How can an antibody grip a surface where opposite charges sit side by side? This site on an Ig-like domain-containing protein from Actinomycetes mixes glutamates and arginines with exposed rings and strand backbone, so a side chain that suits one neighbour may repel the next.

Target sequence: MNAEPAESVRETHVPTPRGTVPALPGEVTLRYADGSLLRTPVVWPEITEEQVSQGGTGVEVTGIAWQTSLPVTATVWVRVSDAVQITSLAEESVRTRAGTPPPLPPTVTATYNDGSKDSRIAVDWDPVDPESYAQPGTFPVTGTVAGTDRQALATVTVTE

Starting antibody Fv: VH: EVQLVESGGGLVQPGGSLRLSCAASGFTRNSLRAHWVRQAPGKGLEWVAYIPLKTGVGYYADSVKGRFTISADTSKNTAYLQMNSLRAEDTAVYYCARTGPSEDVPYFYLDYWGQGTLVTVSS VL: DIQMTQSPSSLSASVGDRVTITCRASQSIDDDLAWYQQKPGKAPKLLIYSADTLQSGVPSRFSGSRSGTDFTLTISSLQPEDFATYYCQQNFDSSWTFGQGTKVEIK

The two are predicted to dock like this:
Amino acid sequence: MNAEPAESVRETHVPTPRGTVPALPGEVTLRYADGSLLRTPVVWPEITEEQVSQGGTGVEVTGIAWQTSLPVTATVWVRVSDAVQITSLAEESVRTRAGTPPPLPPTVTATYNDGSKDSRIAVDWDPVDPESYAQPGTFPVTGTVAGTDRQALATVTVTE
Amino acid sequence: EVQLVESGGGLVQPGGSLRLSCAASGFTRNSLRAHWVRQAPGKGLEWVAYIPLKTGVGYYADSVKGRFTISADTSKNTAYLQMNSLRAEDTAVYYCARTGPSEDVPYFYLDYWGQGTLVTVSS
Amino acid sequence: DIQMTQSPSSLSASVGDRVTITCRASQSIDDDLAWYQQKPGKAPKLLIYSADTLQSGVPSRFSGSRSGTDFTLTISSLQPEDFATYYCQQNFDSSWTFGQGTKVEIK
């Protein structure tokens, strides 16, 4: 890695039910001018129960991330309801060429019990074995999502 | 009734300065940020800047970085765009925008817009 | 910056036609895309957020979809009030960009 600075930092989005203190992610994504991405550790200020007690508001905080001097922000979006829950996760379709790791999205779209949707729900995908994308074909990848027992699903299509 | 009203536009010479204001009224419960978006005559939309109202740290498009400063006064529910070192290519209608009153739309989508204020940069 | 390339730049269509507008991102932006409608002399109006989710009050003839970095806005049966300019916009990171716009005109 050369010493070129990151061009941008992906903003951290954390929806939470009213009254629930969320866990903030320990890493943020930096994007460089050549399009490459780097996940880097971040330290956030503490979020208190008082800060998340009023719904329909946000808690915006500034973190300190390694390998960048760019502003690093997280927004905790405090939902109006203390009972809002994820009811489904949108399935992902991902394409790649044989031998190229599939570009799994870092987020998926969730639908909530009140009918609302949010496209920035972080997903921790299970590791992908390189043999799975060595030849043309189709295979599934699952991932975990905080705040639900539901698994995210991506269908990877490998072409020549 | 949610309203965003821009003001402060006008005619200015290259190298000059202007300060735009965007006053908000009505229900803005989910409005966490103020944005400025501009549109040159006959051209498309160009995002200019946003500011999270609670942290006050502005973010800028490359085309205006170093020349424009976004700020907010939350006690007046007003956002500002200080424009310095103006150039002819800054000529545009400047819109302010925010997340609307809907609690179902994440705060990073702009469903409430003002009517715009015209800035003309000309010799 | 992430470049958003819209096509076509303009089109002419009749009431009742199916209209399709595309937008390509220069890199992956996940579902972090919105569609806006702008009528002459008016501010833009949000139609679709999160690539495929209709804003409240938007008629069901509008739909959005994503395939990789290609995004599509479809109007299934064009109505007289749909003649406008349409913009896509990405908000994947802190450096936002719009597409160049697609003007939809009455034939």
């Amino acid at each position: 890695m050369n010493a070129e600075p990151a061009e941008s930092v992906r903003e951290t989005h954390v929806p939470t039910p009213r009254g629930t203190v969320p866990a903030l992610p320990g890493e943020v994504t930096l994007r460089y001018a050549d399009g490459s991405l780097l996940r880097t550790p971040v330290v956030w200020p503490e979020i208190t129960e008082e800060q998340v007690s009023q719904g329909g508001t946000g808690v915006e905080v500034t973190g300190i991330a390694w390998q960048t001097s760019l502003p690093v922000t997280a927004t905790v979006w405090v939902r109006v309801s203390d009972a809002v829950q994820i009811t489904s996760l949108a399935e992902e379709s991902v394409r790649t060429r044989a031998g190229t790791p599939p570009p799994l999205p870092p987020t998926v779209t969730a639908t909530y019990n009140d009918g609302s949707k949010d496209s920035r729900i972080a997903v921790d995908w299970d590791p992908v074995d390189p043999e799975s994308y060595a030849q043309p074909g189709t295979f599934p990848v699952t991932g975990t999502v905080a705040g639900t027992d539901r698994q995210a699903l991506a269908t990877v299509t490998v072409t020549e | 009734e949610v309203q965003l009203v821009e003001s402060g536009g006008g005619l200015v010479q290259p190298g000059g300065s202007l300060r735009l204001s965007c006053a908000a009224s009505g229900f803005t419960r989910n409005s966490l940020r103020a944005h400025w978006v501009r549109q040159a005559p006959g051209k498309g939309l160009e995002w200019v800047a946003y500011i999270p109202l609670k942290t006050g740290v502005g973010y800028y498009a490359d085309s205006v970085k170093g020349r424009f400063t976004i700020s907010a006064d939350t006690s007046k529910n007003t956002a500002y765009l200080q424009m310095n070192s103006l150039r002819a290519e800054d000529t545009a209608v400047y819109y302010c925008a925010r997340t609307g009153p809907s609690e179902d739309v994440p705060y990073f989508y702009l469903d409430y817009w003002g009517q715009g204020t015209l800035v003309t940069v000309s010799s | 910056d992430i470049q958003m390339t819209q096509s076509p730049s303009s089109l002419s269509a009749s009431v009742g036609d199916r209209v399709t507008i595309t937008c390509r991102a220069s890199q992956s932006i996940d579902d972090d895309l919105a569609w806006y409608q702008q009528k002459p002399g008016k501010a833009p109006k949000l139609l679709i957020y999160s690539a495929d989710t209709l804003q409240s009050g938007v008629p069901s003839r509008f739909s959005g979809s994503r395939s990789g970095t290609d995004f599509t806005l479809t109007i299934s049966s064009l109505q007289p009030e749909d003649f406008a300019t349409y913009y896509c916009q990405q908000n994947f990171d802190s450096s936002w960009t719009f597409g160049q716009g697609t003007k939809v005109e009455i034939k």

Every structure, gain, loss and neutral effect here is a computational estimate, not a measurement. Binder residues are marked HC (heavy chain) or LC (light chain), unmarked residues are the target's, and numbering is sequential along each chain.

## Mutant 1

Q: HC Tyr50 grazes Glu11, HC Pro106 rests on Trp77, and LC Thr53 meets Lys117. What follows from HC tyrosine 50 to histidine, HC proline 106 to tyrosine and LC threonine 53 to aspartate?

A: Predicted binding is reduced, and no reliable complex emerges. The proline's rigidity may matter, but the three effects cannot be separated.

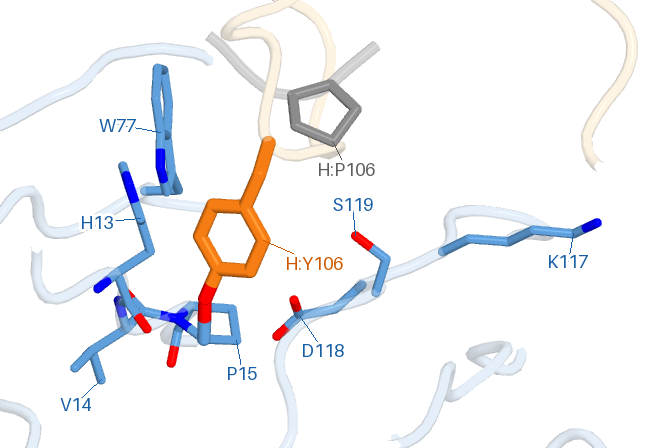
HC proline 106 to tyrosine near His13 and Trp77, with the old side chain gray, the new one orange and target residues blue. Each close-up shows one of several predicted models, with close polar atoms joined by dashes; the text counts only contacts that most of the models share.

## Mutant 2

Q: HC Thr55 touches Glu60, HC Tyr107 hydrogen-bonds to His13 and lies against Thr75 and Trp77, and LC Ser50 hydrogen-bonds to Ser119. What about HC threonine 55 to arginine, HC tyrosine 107 to asparagine and LC serine 50 to asparagine?

A: The combination is expected to hurt badly. Its placement is uncertain, though lost aromatic packing is a plausible cause.

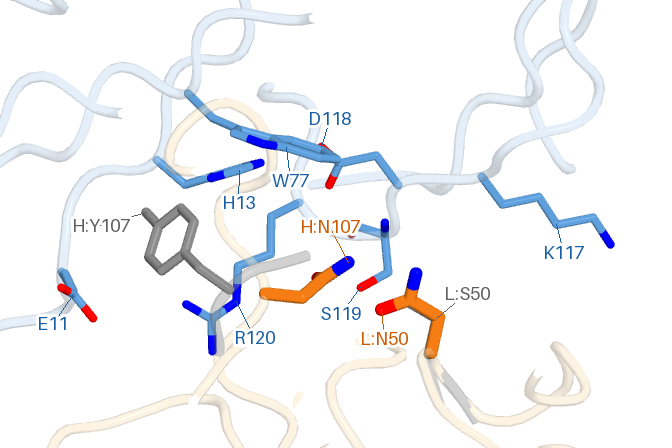
HC tyrosine 107 to asparagine and LC serine 50 to asparagine, overlaid on the parent pose near His13, Trp77 and Ser119.

## Mutant 3

Q: HC Val105 brushes Trp77, LC Asp30 pairs with Arg10 and touches the target's Pro106, and LC Asn91 hydrogen-bonds to Arg120. What if all three become tyrosine?

A: Predicted binding falls sharply, leaving no dependable structure. Three bulky rings may crowd the interface or displace polar contacts.

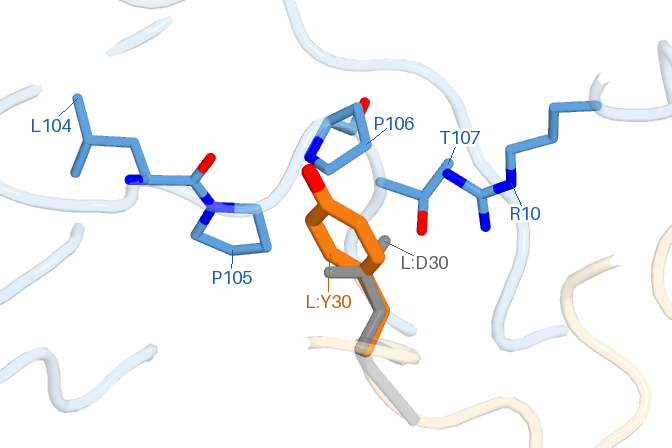
LC aspartate 30 to tyrosine, overlaid on the parent pose near the target's Arg10 and Pro106.

## Mutant 4

Q: What does HC valine 105 to arginine do alone, at the edge of Trp77?

A: It is predicted to diminish binding greatly. The new contacts are unresolved, but a long cationic side chain may fit poorly in this version of CDR-H3.

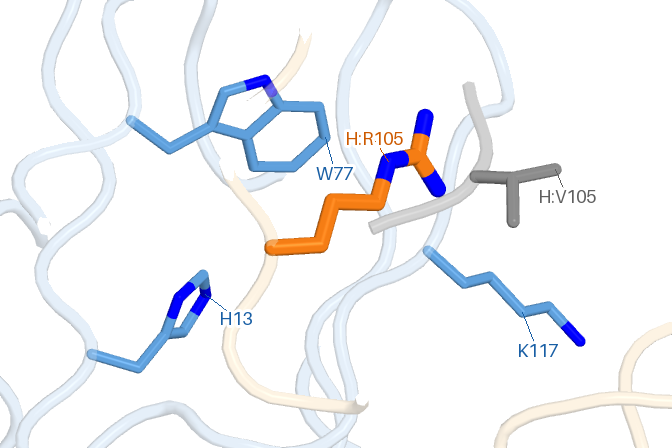
HC valine 105 to arginine, overlaid on the parent pose near His13, Trp77 and Lys117.

## Mutant 5

Q: HC Phe108 sits against His13 and Arg120. How does HC phenylalanine 108 to glutamine fare?

A: Predicted binding is reduced, with no clear docking arrangement. The flat groups of histidine and arginine probably favor an aromatic partner over a flexible amide.

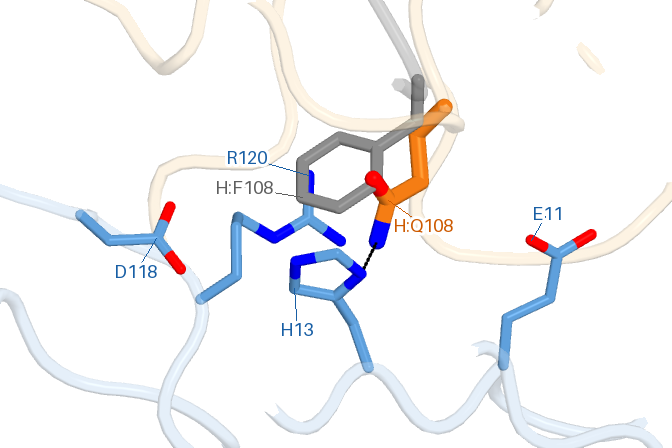
HC phenylalanine 108 to glutamine near His13 and Arg120.

## Mutant 6

Q: HC Lys54, in CDR-H2, only just reaches Gly58. What comes of HC lysine 54 to glutamine?

A: Predicted binding is improved, and this becomes the parent sequence. The glutamine hydrogen-bonds to the backbone of Gly58 and Glu60, although HC Pro106 loses its packing against Trp77. An amide both donates and accepts hydrogen bonds, which probably suits this exposed strand.

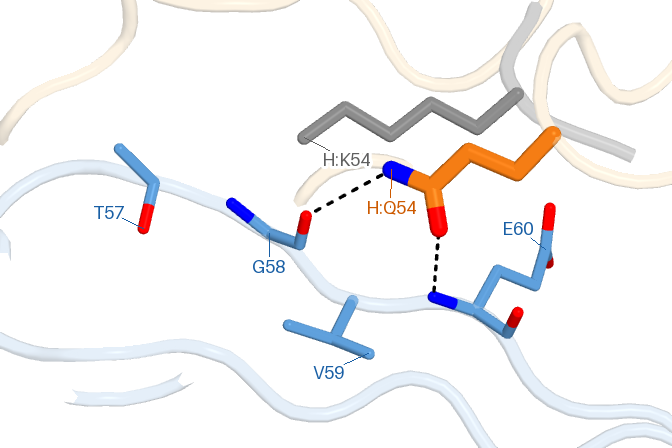
HC lysine 54 to glutamine beside Gly58, Val59 and Glu60.

## Mutant 7

Q: HC Tyr109 makes only glancing contact with Ser119. What is the effect of HC tyrosine 109 to asparagine?

A: It is expected to hurt severely, and the complex cannot be modelled with confidence. So faint a contact does not explain this; the ring may instead support CDR-H3 or the pairing of the chains.

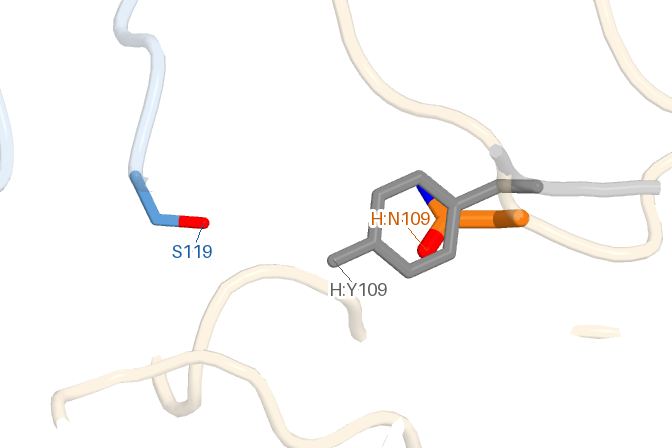
HC tyrosine 109 to asparagine near Ser119.

## Mutant 8

Q: HC Tyr50 now hydrogen-bonds to Glu11, HC Phe108 contacts His13, Thr75 and Arg120, and LC Ser50 skims Ser119. What about HC tyrosine 50 to phenylalanine, HC phenylalanine 108 to tyrosine and LC serine 50 to glutamine?

A: Together they are predicted to diminish binding. LC Gln50 bonds to the Lys117 backbone and HC Tyr108 keeps His13 and Arg120, but HC Phe50 lacks the hydroxyl that bonded to Glu11. That loss may outweigh the gain.

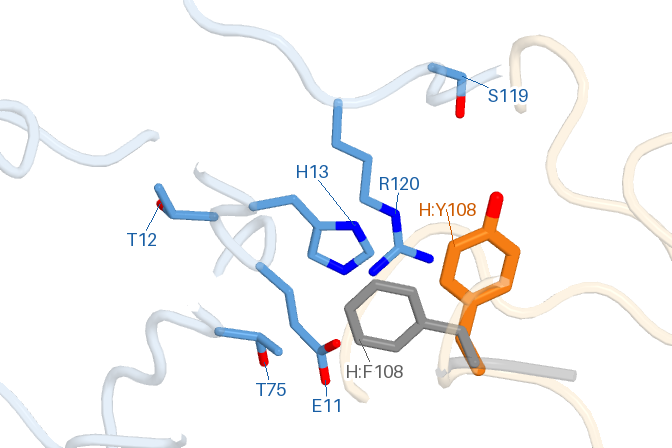
HC phenylalanine 108 to tyrosine among Glu11, His13, Thr75 and Arg120.

## Mutant 9

Q: HC Tyr50 bonds to Glu11, while HC Pro52 grazes Glu60 and HC Pro106 grazes His13. What happens with HC tyrosine 50 to histidine, HC proline 52 to glutamate and HC proline 106 to serine?

A: Predicted binding is greatly reduced, with no trustworthy pose. A carboxylate near Glu11 and Glu60 is probably repelled, and removing two prolines may loosen the loops.

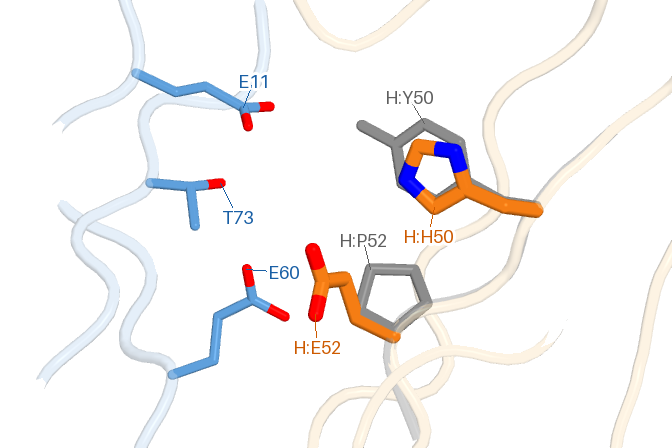
HC proline 52 to glutamate and HC tyrosine 50 to histidine, overlaid on the parent pose near Glu11, Glu60 and Thr73.

## Mutant 10

Q: HC Tyr59 leans on Pro71. What does HC tyrosine 59 to arginine do?

A: Predicted binding is essentially unchanged, so the parent sequence stays. The arginine merely brushes Pro71 and Thr73, HC Pro106 regains Trp77, and LC Asp93 loses its salt bridge to Arg31. These shifts may cancel.

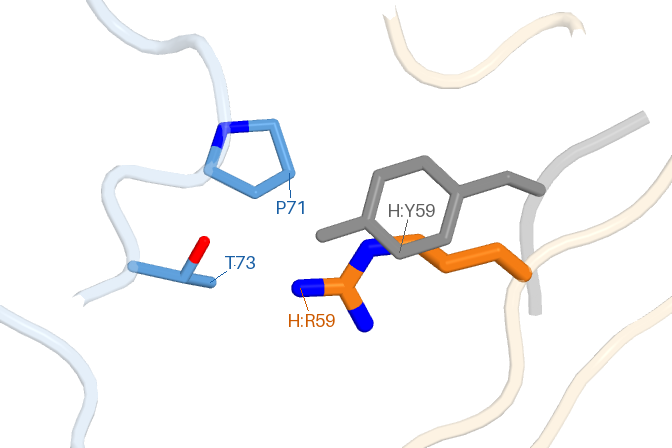
HC tyrosine 59 to arginine near Pro71 and Thr73.

## Mutant 11

Q: HC Tyr50 and LC Asp31 hydrogen-bond to Glu11 and Thr109 respectively, and HC Tyr109 skims Ser119. How do HC tyrosine 50 to asparagine, HC tyrosine 109 to asparagine and LC aspartate 31 to glutamate fare?

A: They are expected to hurt greatly, and the geometry is unresolved. HC Asn109, already damaging alone, could account for this.

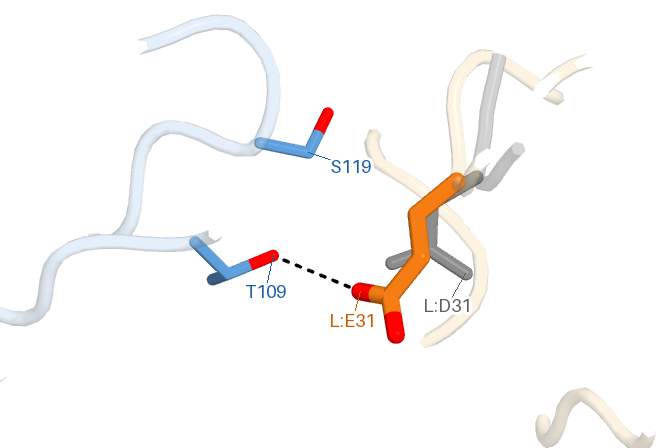
LC aspartate 31 to glutamate near Thr109 and Ser119.

## Mutant 12

Q: HC Arg33 pairs with Glu11 and Glu60, HC Pro52 grazes Glu60, HC Asp104 brushes Trp77, and HC Val105 has no lasting contact. What follows from HC arginine 33 to lysine, HC proline 52 to arginine, HC aspartate 104 to phenylalanine and HC valine 105 to arginine?

A: The set is predicted to boost binding and enters the parent sequence. HC Arg52 forms salt bridges to both glutamates, while HC Lys33 keeps Glu11. HC Phe104 nestles against Val84, Tyr112 and Asp114, its backbone bonding to Trp77, and HC Arg105 meets Tyr112. HC Pro106 regains Trp77, while the HC Tyr50 bond to Glu11 and HC Tyr59 packing against Pro71 disappear.

Charge pairing and added aromatic surface probably contribute, though no mutation is isolated. HC Arg105 was strongly unfavorable alone, so its effect appears to depend on its neighbours.

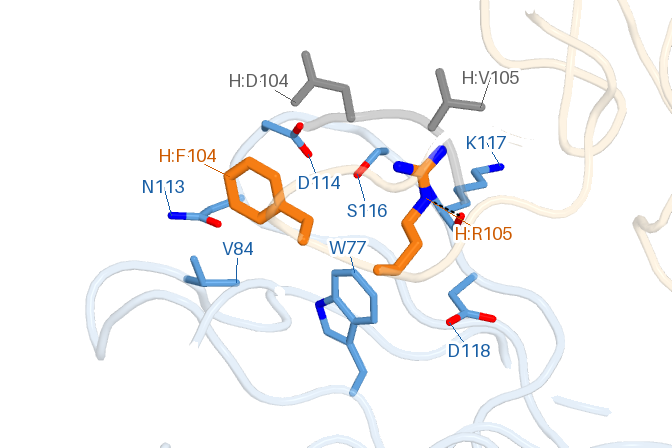
HC aspartate 104 to phenylalanine and HC valine 105 to arginine near Trp77, Val84 and Asp114, with the old binder overlaid on the new pose.

## Mutant 13

Q: HC Thr99 has no stable target contact, HC Phe108 lies against His13 and Arg120, and LC Asp30 pairs with Arg10. What about HC threonine 99 to glycine, HC phenylalanine 108 to tyrosine and LC aspartate 30 to tyrosine?

A: They are expected to help, and all join the parent sequence. HC Tyr108 retains the ring packing and adds hydrogen bonds to Glu11 and His13. LC Tyr30 rests against Arg10, and HC Gly99 still has no steady partner. The new hydrogen bonds may explain the gain, but both tyrosines appeared earlier in losing combinations, so context seems important.

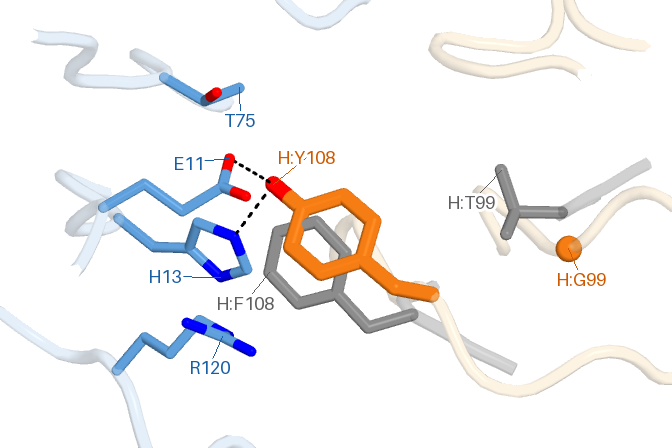
HC phenylalanine 108 to tyrosine and HC threonine 99 to glycine, shown with Glu11, His13 and Arg120.

## Mutant 14

Q: LC Asp93 hydrogen-bonds to Ser8 and forms a salt bridge with Arg31. What does LC aspartate 93 to arginine do?

A: Predicted binding drops steeply, and no convincing complex remains. Reversing the charge probably turns attraction to Arg31 into repulsion.

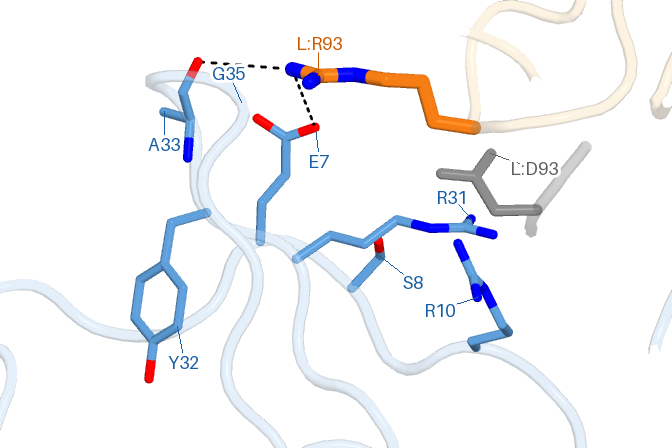
LC aspartate 93 to arginine near Ser8, Arg10 and Arg31.

## Mutant 15

Q: HC Gln54 bonds to the Gly58 and Glu60 backbone, LC Gln27 touches Arg31 and Gly35, and LC Asp32 pairs with Arg10 and bonds to Ser119. What comes of HC glutamine 54 to glutamate, LC glutamine 27 to glycine and LC aspartate 32 to glycine?

A: The trio is predicted to diminish binding markedly, leaving the pose uncertain. Glu60 may repel the new glutamate, while glycines cannot replace the lost side-chain contacts.

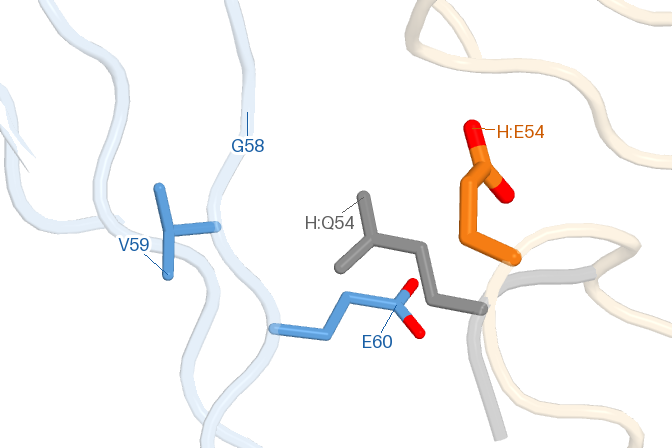
HC glutamine 54 to glutamate, overlaid on the parent pose beside Gly58 and Glu60.

## Mutant 16

Q: HC Ser102 grazes Trp77, HC Phe104 covers Val84, Tyr112 and Asp114, and LC Ser94 skims Ser8 and Val9. How do HC serine 102 to threonine, HC phenylalanine 104 to serine and LC serine 94 to tyrosine fare?

A: Predicted binding is reduced. LC Tyr94 settles against Ser8 and Val9 and bonds to the Pro71 backbone, but HC Thr102 holds nothing steadily and HC Ser104 scarcely reaches its patch. HC Tyr108 also trades Glu11 for Asp118. Losing the phenyl ring is plausibly the main cost.

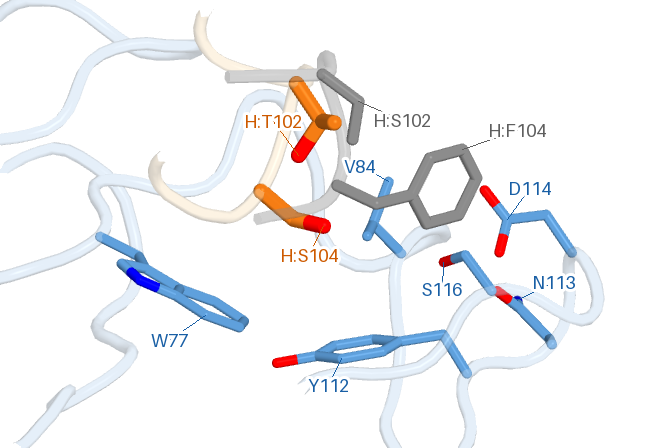
HC phenylalanine 104 to serine and HC serine 102 to threonine near Trp77, Val84 and Tyr112.

## What this target wants

Mutant 13, which inherits the mutations of mutants 6 and 12, is the best design, with a confidently modelled interface and predicted binding far above the start.

Final sequence: VH: EVQLVESGGGLVQPGGSLRLSCAASGFTRNSLKAHWVRQAPGKGLEWVAYIRLQTGVGYYADSVKGRFTISADTSKNTAYLQMNSLRAEDTAVYYCARGGPSEFRPYYYLDYWGQGTLVTVSS VL: DIQMTQSPSSLSASVGDRVTITCRASQSIYDDLAWYQQKPGKAPKLLIYSADTLQSGVPSRFSGSRSGTDFTLTISSLQPEDFATYYCQQNFDSSWTFGQGTKVEIK

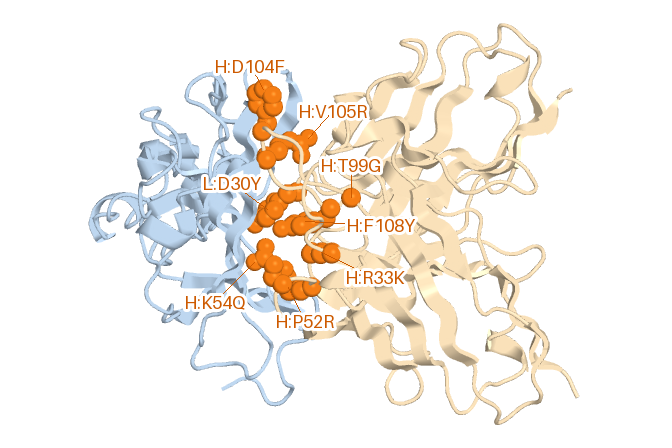
The final complex, with the target pale blue, the binder pale orange and side chains that differ from the start as orange spheres.

The predictions favor locally matched charges: cations at HC 33 and HC 52 facing the Glu11 and Glu60 patch, and aspartates at LC 32 and LC 93 facing Arg10 and Arg31. They favor a neutral amide at HC 54 for the strand backbone, an aromatic ring at HC 104 against Val84 and Tyr112, and another at HC 108 against His13 and Arg120, where tyrosine can also reach Glu11.

They argue against arginine at LC 93, against swapping the rings at HC 108 or HC 109 for amides, and, less directly, against acids near Glu60. Arginine at HC 105 appears in a favored design only with accompanying mutations, so it is best avoided as a lone change.